# Side-chain replacements in a minibinder against holo-[acyl-carrier-protein] synthase

A phenylalanine bordered by aliphatic side chains marks the β-sheet site on holo-[acyl-carrier-protein] synthase from Halothermothrix orenii, the target of this 66-residue minibinder.

Target sequence: MIRGIGIDIVEVNRISDMVDKWGERFLNKVYTPYEVNYCKFKSNTYECLAGRFAAKEAFVKMLGTGFKHIYFKDIEVRSDEKGKPYLRIKGNADRLTKESGIKRIHLSISHERKFAIAFVVGEEG

Starting binder sequence: MVYWDKEKNTLVIIMEDKEKGLWTQIDIKFDPDTNILSAMLIVVIRTDEGIDRIILDPIEIPQPRN

Predicted starting complex, target first:
Amino acid sequence: MIRGIGIDIVEVNRISDMVDKWGERFLNKVYTPYEVNYCKFKSNTYECLAGRFAAKEAFVKMLGTGFKHIYFKDIEVRSDEKGKPYLRIKGNADRLTKESGIKRIHLSISHERKFAIAFVVGEEG
Amino acid sequence: MVYWDKEKNTLVIIMEDKEKGLWTQIDIKFDPDTNILSAMLIVVIRTDEGIDRIILDPIEIPQPRN
Repeated sequence: MIRGIGIDIVEVNRISDMVDKWGERFLNKVYTPYEVNYCKFKSNTYECLAGRFAAKEAFVKMLGTGFKHIYFKDIEVRSDEKGKPYLRIKGNADRLTKESGIKRIHLSISHERKFAIAFVVGEEG
Repeated sequence: MVYWDKEKNTLVIIMEDKEKGLWTQIDIKFDPDTNILSAMLIVVIRTDEGIDRIILDPIEIPQPRN
């Protein structure tokens, strides 16, 4: 049964602007080393980073708790062998997910030049 | 806006933000032949350069049969 859904849309320029202004401080606050390393090998690094940002925002919206108790880095976007994105969660994100009765989390990300969009579905087992 | 499309067996959820030029649609469909629940997101964004339509890959969730 679907327990929650979250959608987020991120302008790629907002991510590139944050990187231009804050550099490593922004990257280290929001992304894991895995995410930064993954995205730097992409043809458009900022689209990749924007998609990961949108995924974290969409996850928190799906959960309904906001970021007050959850760090961005506790929500990590990974790619499987086929390149399909999925979420790895830890810390309070993991605890609150389990408390909400969510057993599976599904993620879809789409990019284009100006926007990245993430769609997260939480499933009760 | 939420409505049931009986001919497509699809629950349609539409959210619009006219100030941001944003139309968001979620189609939730159950296929009784495959027992798969699918959720598809469609986003339409109005920009200075025109209208962009973005359809995300569907999320497919097999359902237990019992």

That phenylalanine, target F119, initially meets binder I26, A39, L41 and I59. The site also includes the target strand running from H106 to E112 and the loop carrying R113 and K114. All structures and outcomes here come from computation, not experiment. Each candidate carries one or two replacements in the binder and is compared with the parent, the best design up to that point.

## 1. T47Q and I59S

The predicted effect of T47Q with I59S is greatly reduced target engagement. In the parent, T47 rests on target F115, while I59 lies against target H106, L107, S108, F119 and V121. The candidate cannot be placed reliably. Serine plausibly leaves that broad patch uncovered, although the two replacements are not separated.

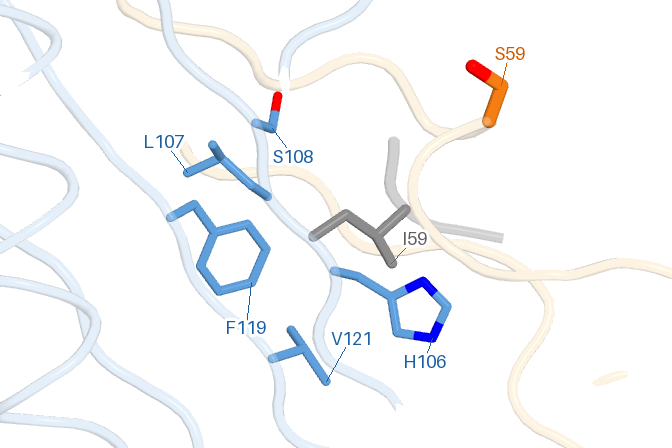
I59S laid onto the parent's pose, with the old side chain gray, the new one orange, and target H106, L107, S108, F119 and V121 blue. The close-ups each come from a single predicted structure, whose polar contacts are dashed; the text follows the consensus of the predictions, so the two can differ.

## 2. L41F and E49D

After L41F and E49D, the binder is expected to bind far more loosely. Parent L41 contacts target I7 and F119, and E49 forms a salt bridge with target K114. No dependable complex emerges, so either crowding by the ring or the acid's shorter reach could contribute.

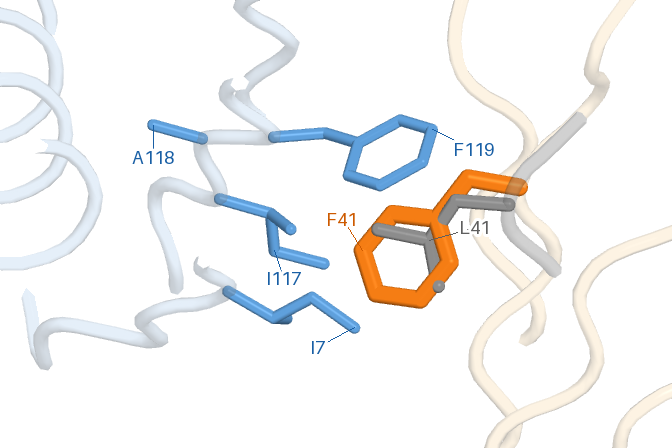
L41F beside target I7, I117, A118 and F119.

## 3. D52I

Grafting D52I onto the parent improves its predicted grip. Binder D52 sits against target E112, bringing two negative charges together. Isoleucine keeps that contact and adds target F115, so the gain probably reflects relieved repulsion and extra nonpolar packing. This candidate becomes the parent.

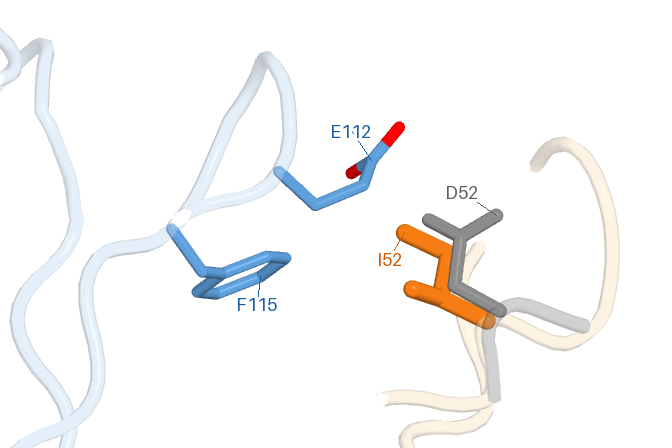
D52I beside target E112 and F115.

## 4. L41Y and I59F

The candidate with L41Y and I59F has far lower predicted affinity than the parent. Both original side chains adjoin target F119, and with aromatic rings in their place the binding mode is uncertain. Crowding is plausible but cannot be assigned to either position from this pair.

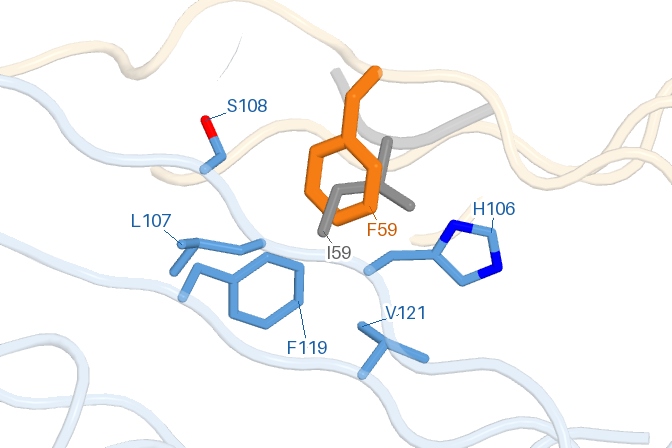
I59F beside target H106, L107, S108, F119 and V121.

## 5. T47I and D57E

Swapped into the parent, T47I and D57E impair modelled binding. Binder I47 settles against target F115, which threonine only grazes in this parent, and E57 preserves the backbone hydrogen bond to target S108. Binder I52 also gains contact with target R113. These contacts do not explain the decline.

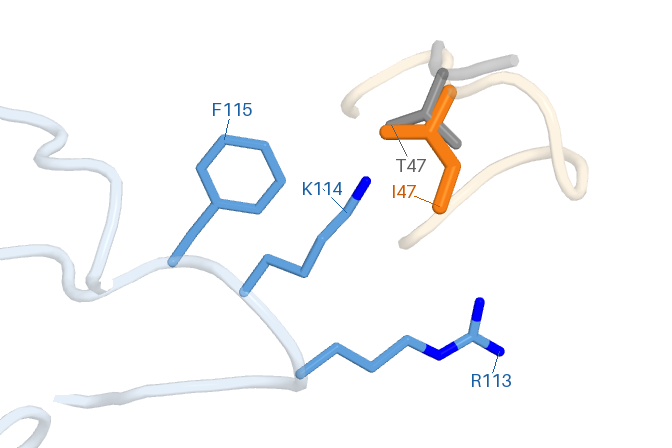
T47I near target R113, K114 and F115.

## 6. E49D

With E49D, computed target engagement is comparable to the parent's. The shorter acid still forms the salt bridge with target K114. This tolerance points to L41F as the likelier cause of the loss in candidate 2, although the parents differ. E49 is retained.

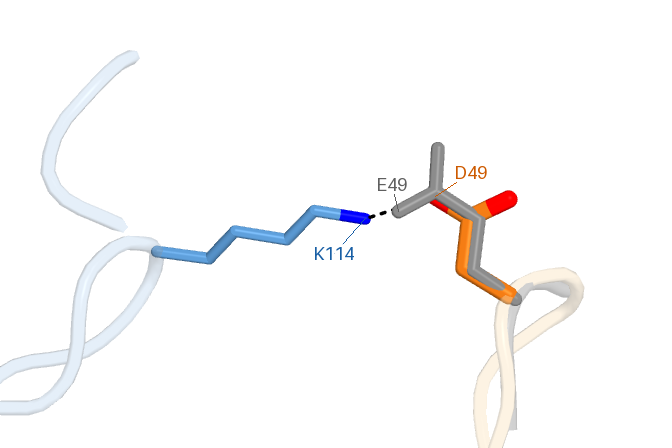
E49D beside target K114.

## 7. I61Y

After I61Y, the binder is predicted to bind much more weakly. Parent I61 touches target I2, H106 and E123, whereas the tyrosine candidate has no trustworthy placement. The space between these residues may suit a compact branched side chain better than a long phenolic one.

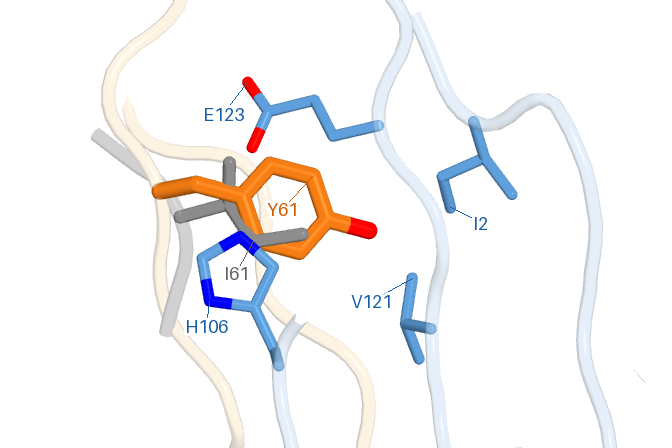
I61Y among target I2, H106, V121 and E123.

## 8. V43M

Introducing V43M loosens the parent's modelled grip. Methionine keeps valine's contact with target I117 and reaches target I9, which binder I45 now also touches. However, binder L22 loses target I9, and binder I61 loses target I2. The longer side chain may gain its contact by disturbing packing elsewhere.

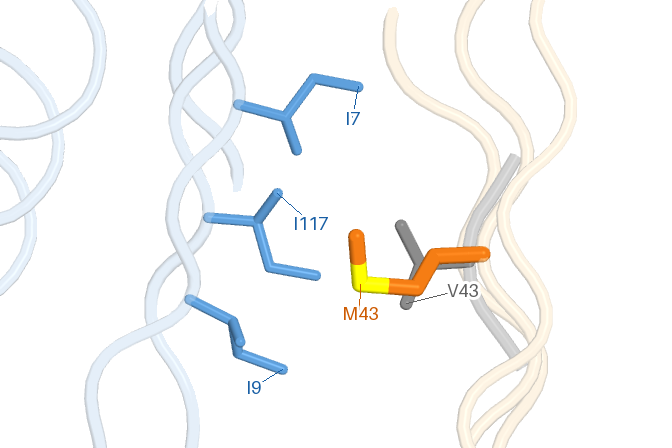
V43M beside target I7, I9 and I117.

## 9. I59F

Candidate I59F shows far lower computed affinity than the parent. Isoleucine's fit across target H106 to S108, F119 and V121 gives way to an unreliable complex. Phenylalanine is also hydrophobic, so shape appears to matter here. This replacement could alone account for candidate 4, leaving the effect of L41Y unknown.

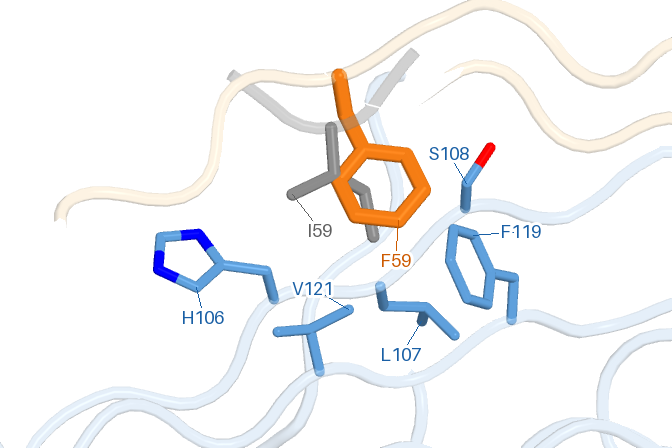
I59F laid onto the parent's pose, with target H106, L107, S108, F119 and V121.

## 10. I52Y and I61N

Placed in the parent, I52Y and I61N severely impair predicted binding. Binder I52 covers target E112 and F115, while I61 meets target I2, H106 and E123. The candidate yields no credible arrangement. Added bulk at 52, lost nonpolar surface at 61, or both may be responsible.

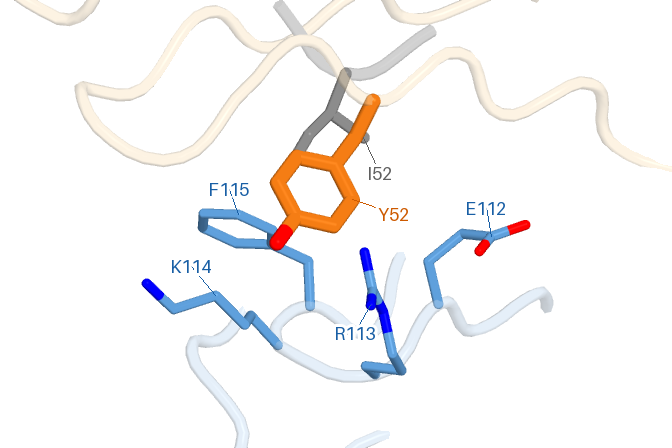
I52Y near target E112, R113, K114 and F115.

## 11. A39L

The computed effect of A39L is improved target engagement. Alanine touches only target F119, whereas leucine spans F119 and I2. Binder I61 gives up its own contact with target I2, but fuller packing of this hydrophobic space apparently outweighs that loss. A39L joins D52I in the parent.

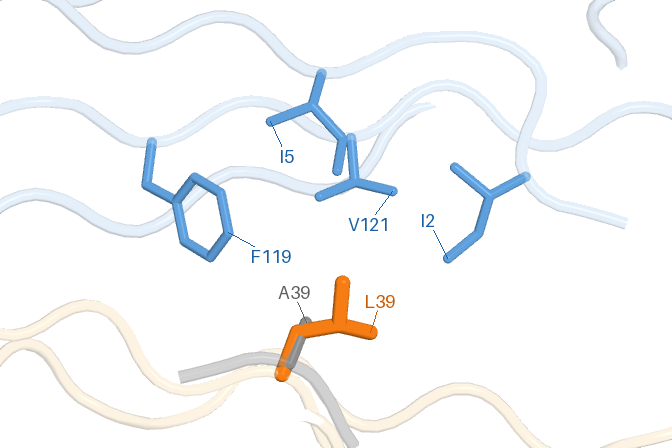
A39L among target I2, I5, F119 and V121.

## 12. T24V and I26Y

After T24V and I26Y, binding is expected to be far looser. Binder V24 presses against target I7, which threonine only brushes. Binder Y26 retains isoleucine's contacts with target I7 and F119 and adds I5. The added contacts leave the loss unexplained, though burying a hydroxyl among nonpolar residues could be costly.

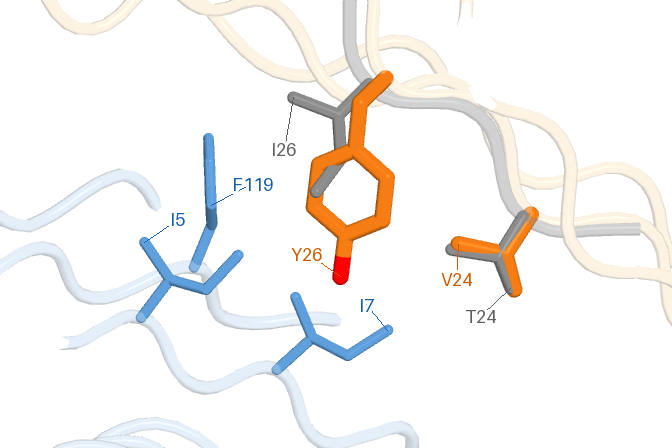
T24V and I26Y beside target I5, I7 and F119.

## 13. E60Q

Grafting E60Q onto the parent leaves its predicted grip essentially unchanged. Both side chains make only marginal contact with target H106, suggesting that charge here matters little. The parent keeps E60.

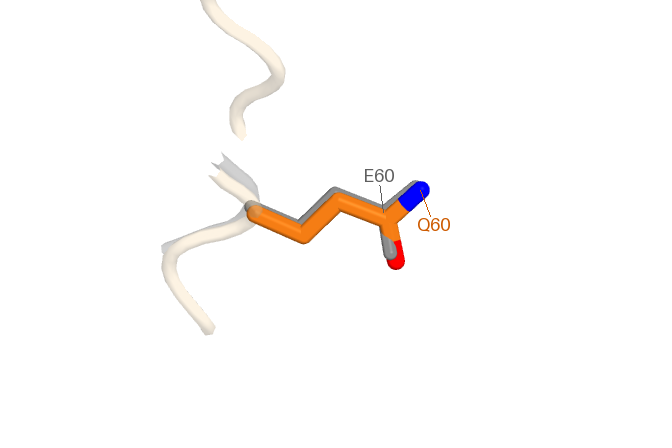
E60Q, with no target residue near enough to be drawn.

## 14. D57S and I59Y

The candidate bearing D57S and I59Y has much lower modelled affinity. Parent D57 makes a backbone hydrogen bond to target S108, which binder I59 also contacts. The new geometry is uncertain. Given the result for I59F, tyrosine is the likelier cause, but D57S is not tested alone.

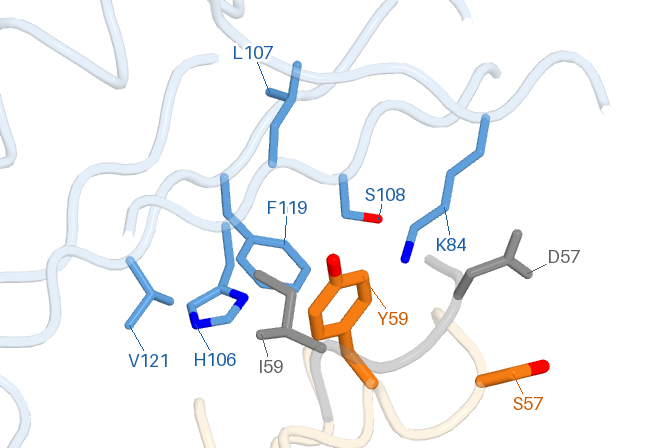
D57S and I59Y near target K84, H106, L107, S108, F119 and V121.

## 15. I54Y

Swapped into the parent, I54Y does not appreciably alter predicted binding. Tyrosine preserves isoleucine's contacts with target E112 and I117, adds F115, and forms a hydrogen bond to E112. The cost of stripping water from these polar groups may offset the additions. I54 is retained.

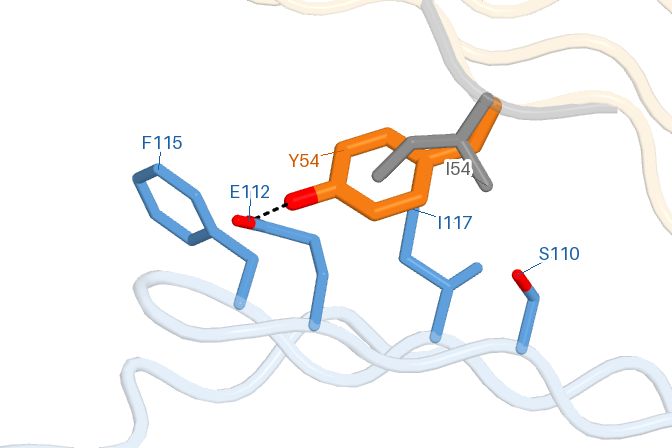
I54Y beside target S110, E112, F115 and I117.

## 16. L39S

With L39S, computed target engagement falls sharply. Serine still touches target F119 but no longer reaches I2. Together with A39L, this suggests that the position favors a nonpolar side chain long enough to span both.

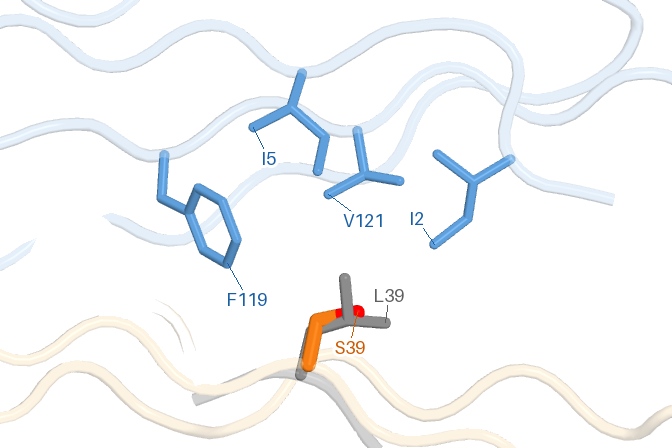
L39S among target I2, I5, F119 and V121.

## 17. L22I and I54M

After L22I and I54M, the binder is predicted to bind more tightly. Binder I22 contacts target I9, as leucine does. Binder M54 keeps target E112 and I117 and extends to S110, H111 and F115. The flexible methionine may follow this surface more closely, although neither replacement is tested alone. Both are carried forward.

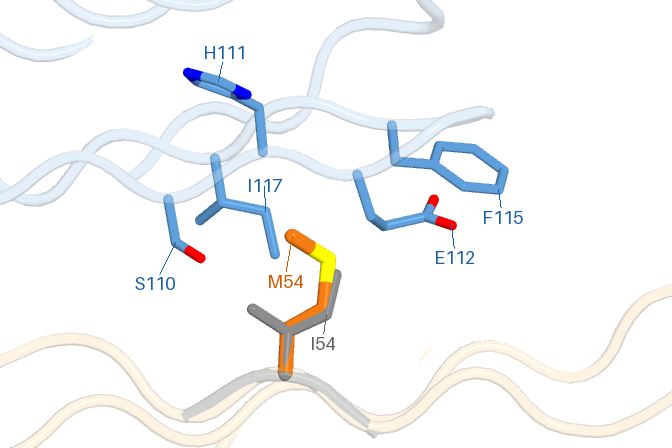
I54M beside target S110, H111, E112, F115 and I117.

## Final design and preferences of the site

The best design overall is candidate 17, which combines L22I, A39L, D52I and I54M. Its predicted binding is far better than that of the starting design, and its interface is modelled with confidence.

Final binder sequence: MVYWDKEKNTLVIIMEDKEKGIWTQIDIKFDPDTNILSLMLIVVIRTDEGIIRMILDPIEIPQPRN

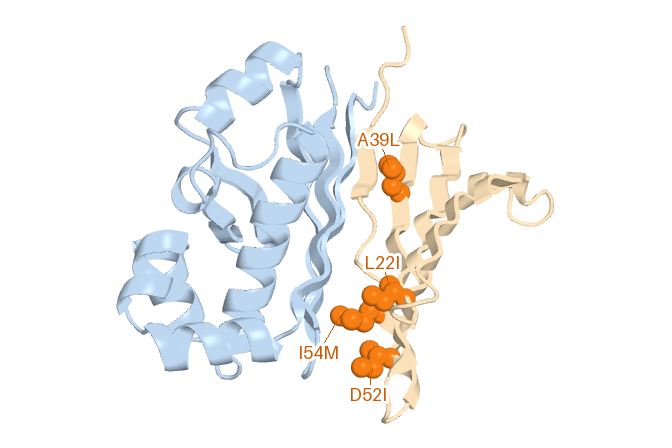
The final complex, with the target pale blue, the binder pale orange, and side chains that differ from the start as orange spheres.

The predictions favor a largely aliphatic binder face. Binder I26, L39, L41 and I59 surround target F119, with leucine preferred over alanine or serine at 39 and isoleucine over phenylalanine at 59. Binder I61 meets target H106, V43 meets target I117, and I22 meets target I9. Binder L56 lies along target S108 to S110, beside the backbone hydrogen bond from binder D57.

Near target E112 and F115, the predictions favor isoleucine over an acid at binder position 52, and methionine at 54 when paired with I22. Binder I45 and T47 add packing on target F115. Either acid at binder position 49 pairs with target K114, and the final E49 also reaches target R113.

The models disfavor aromatic rings at binder positions 59 and 61, probably at 41 and possibly at 26, as well as methionine at 43. Extra contacts alone do not ensure better predicted binding, and the site appears to favor nonpolar side chains sized to the space available.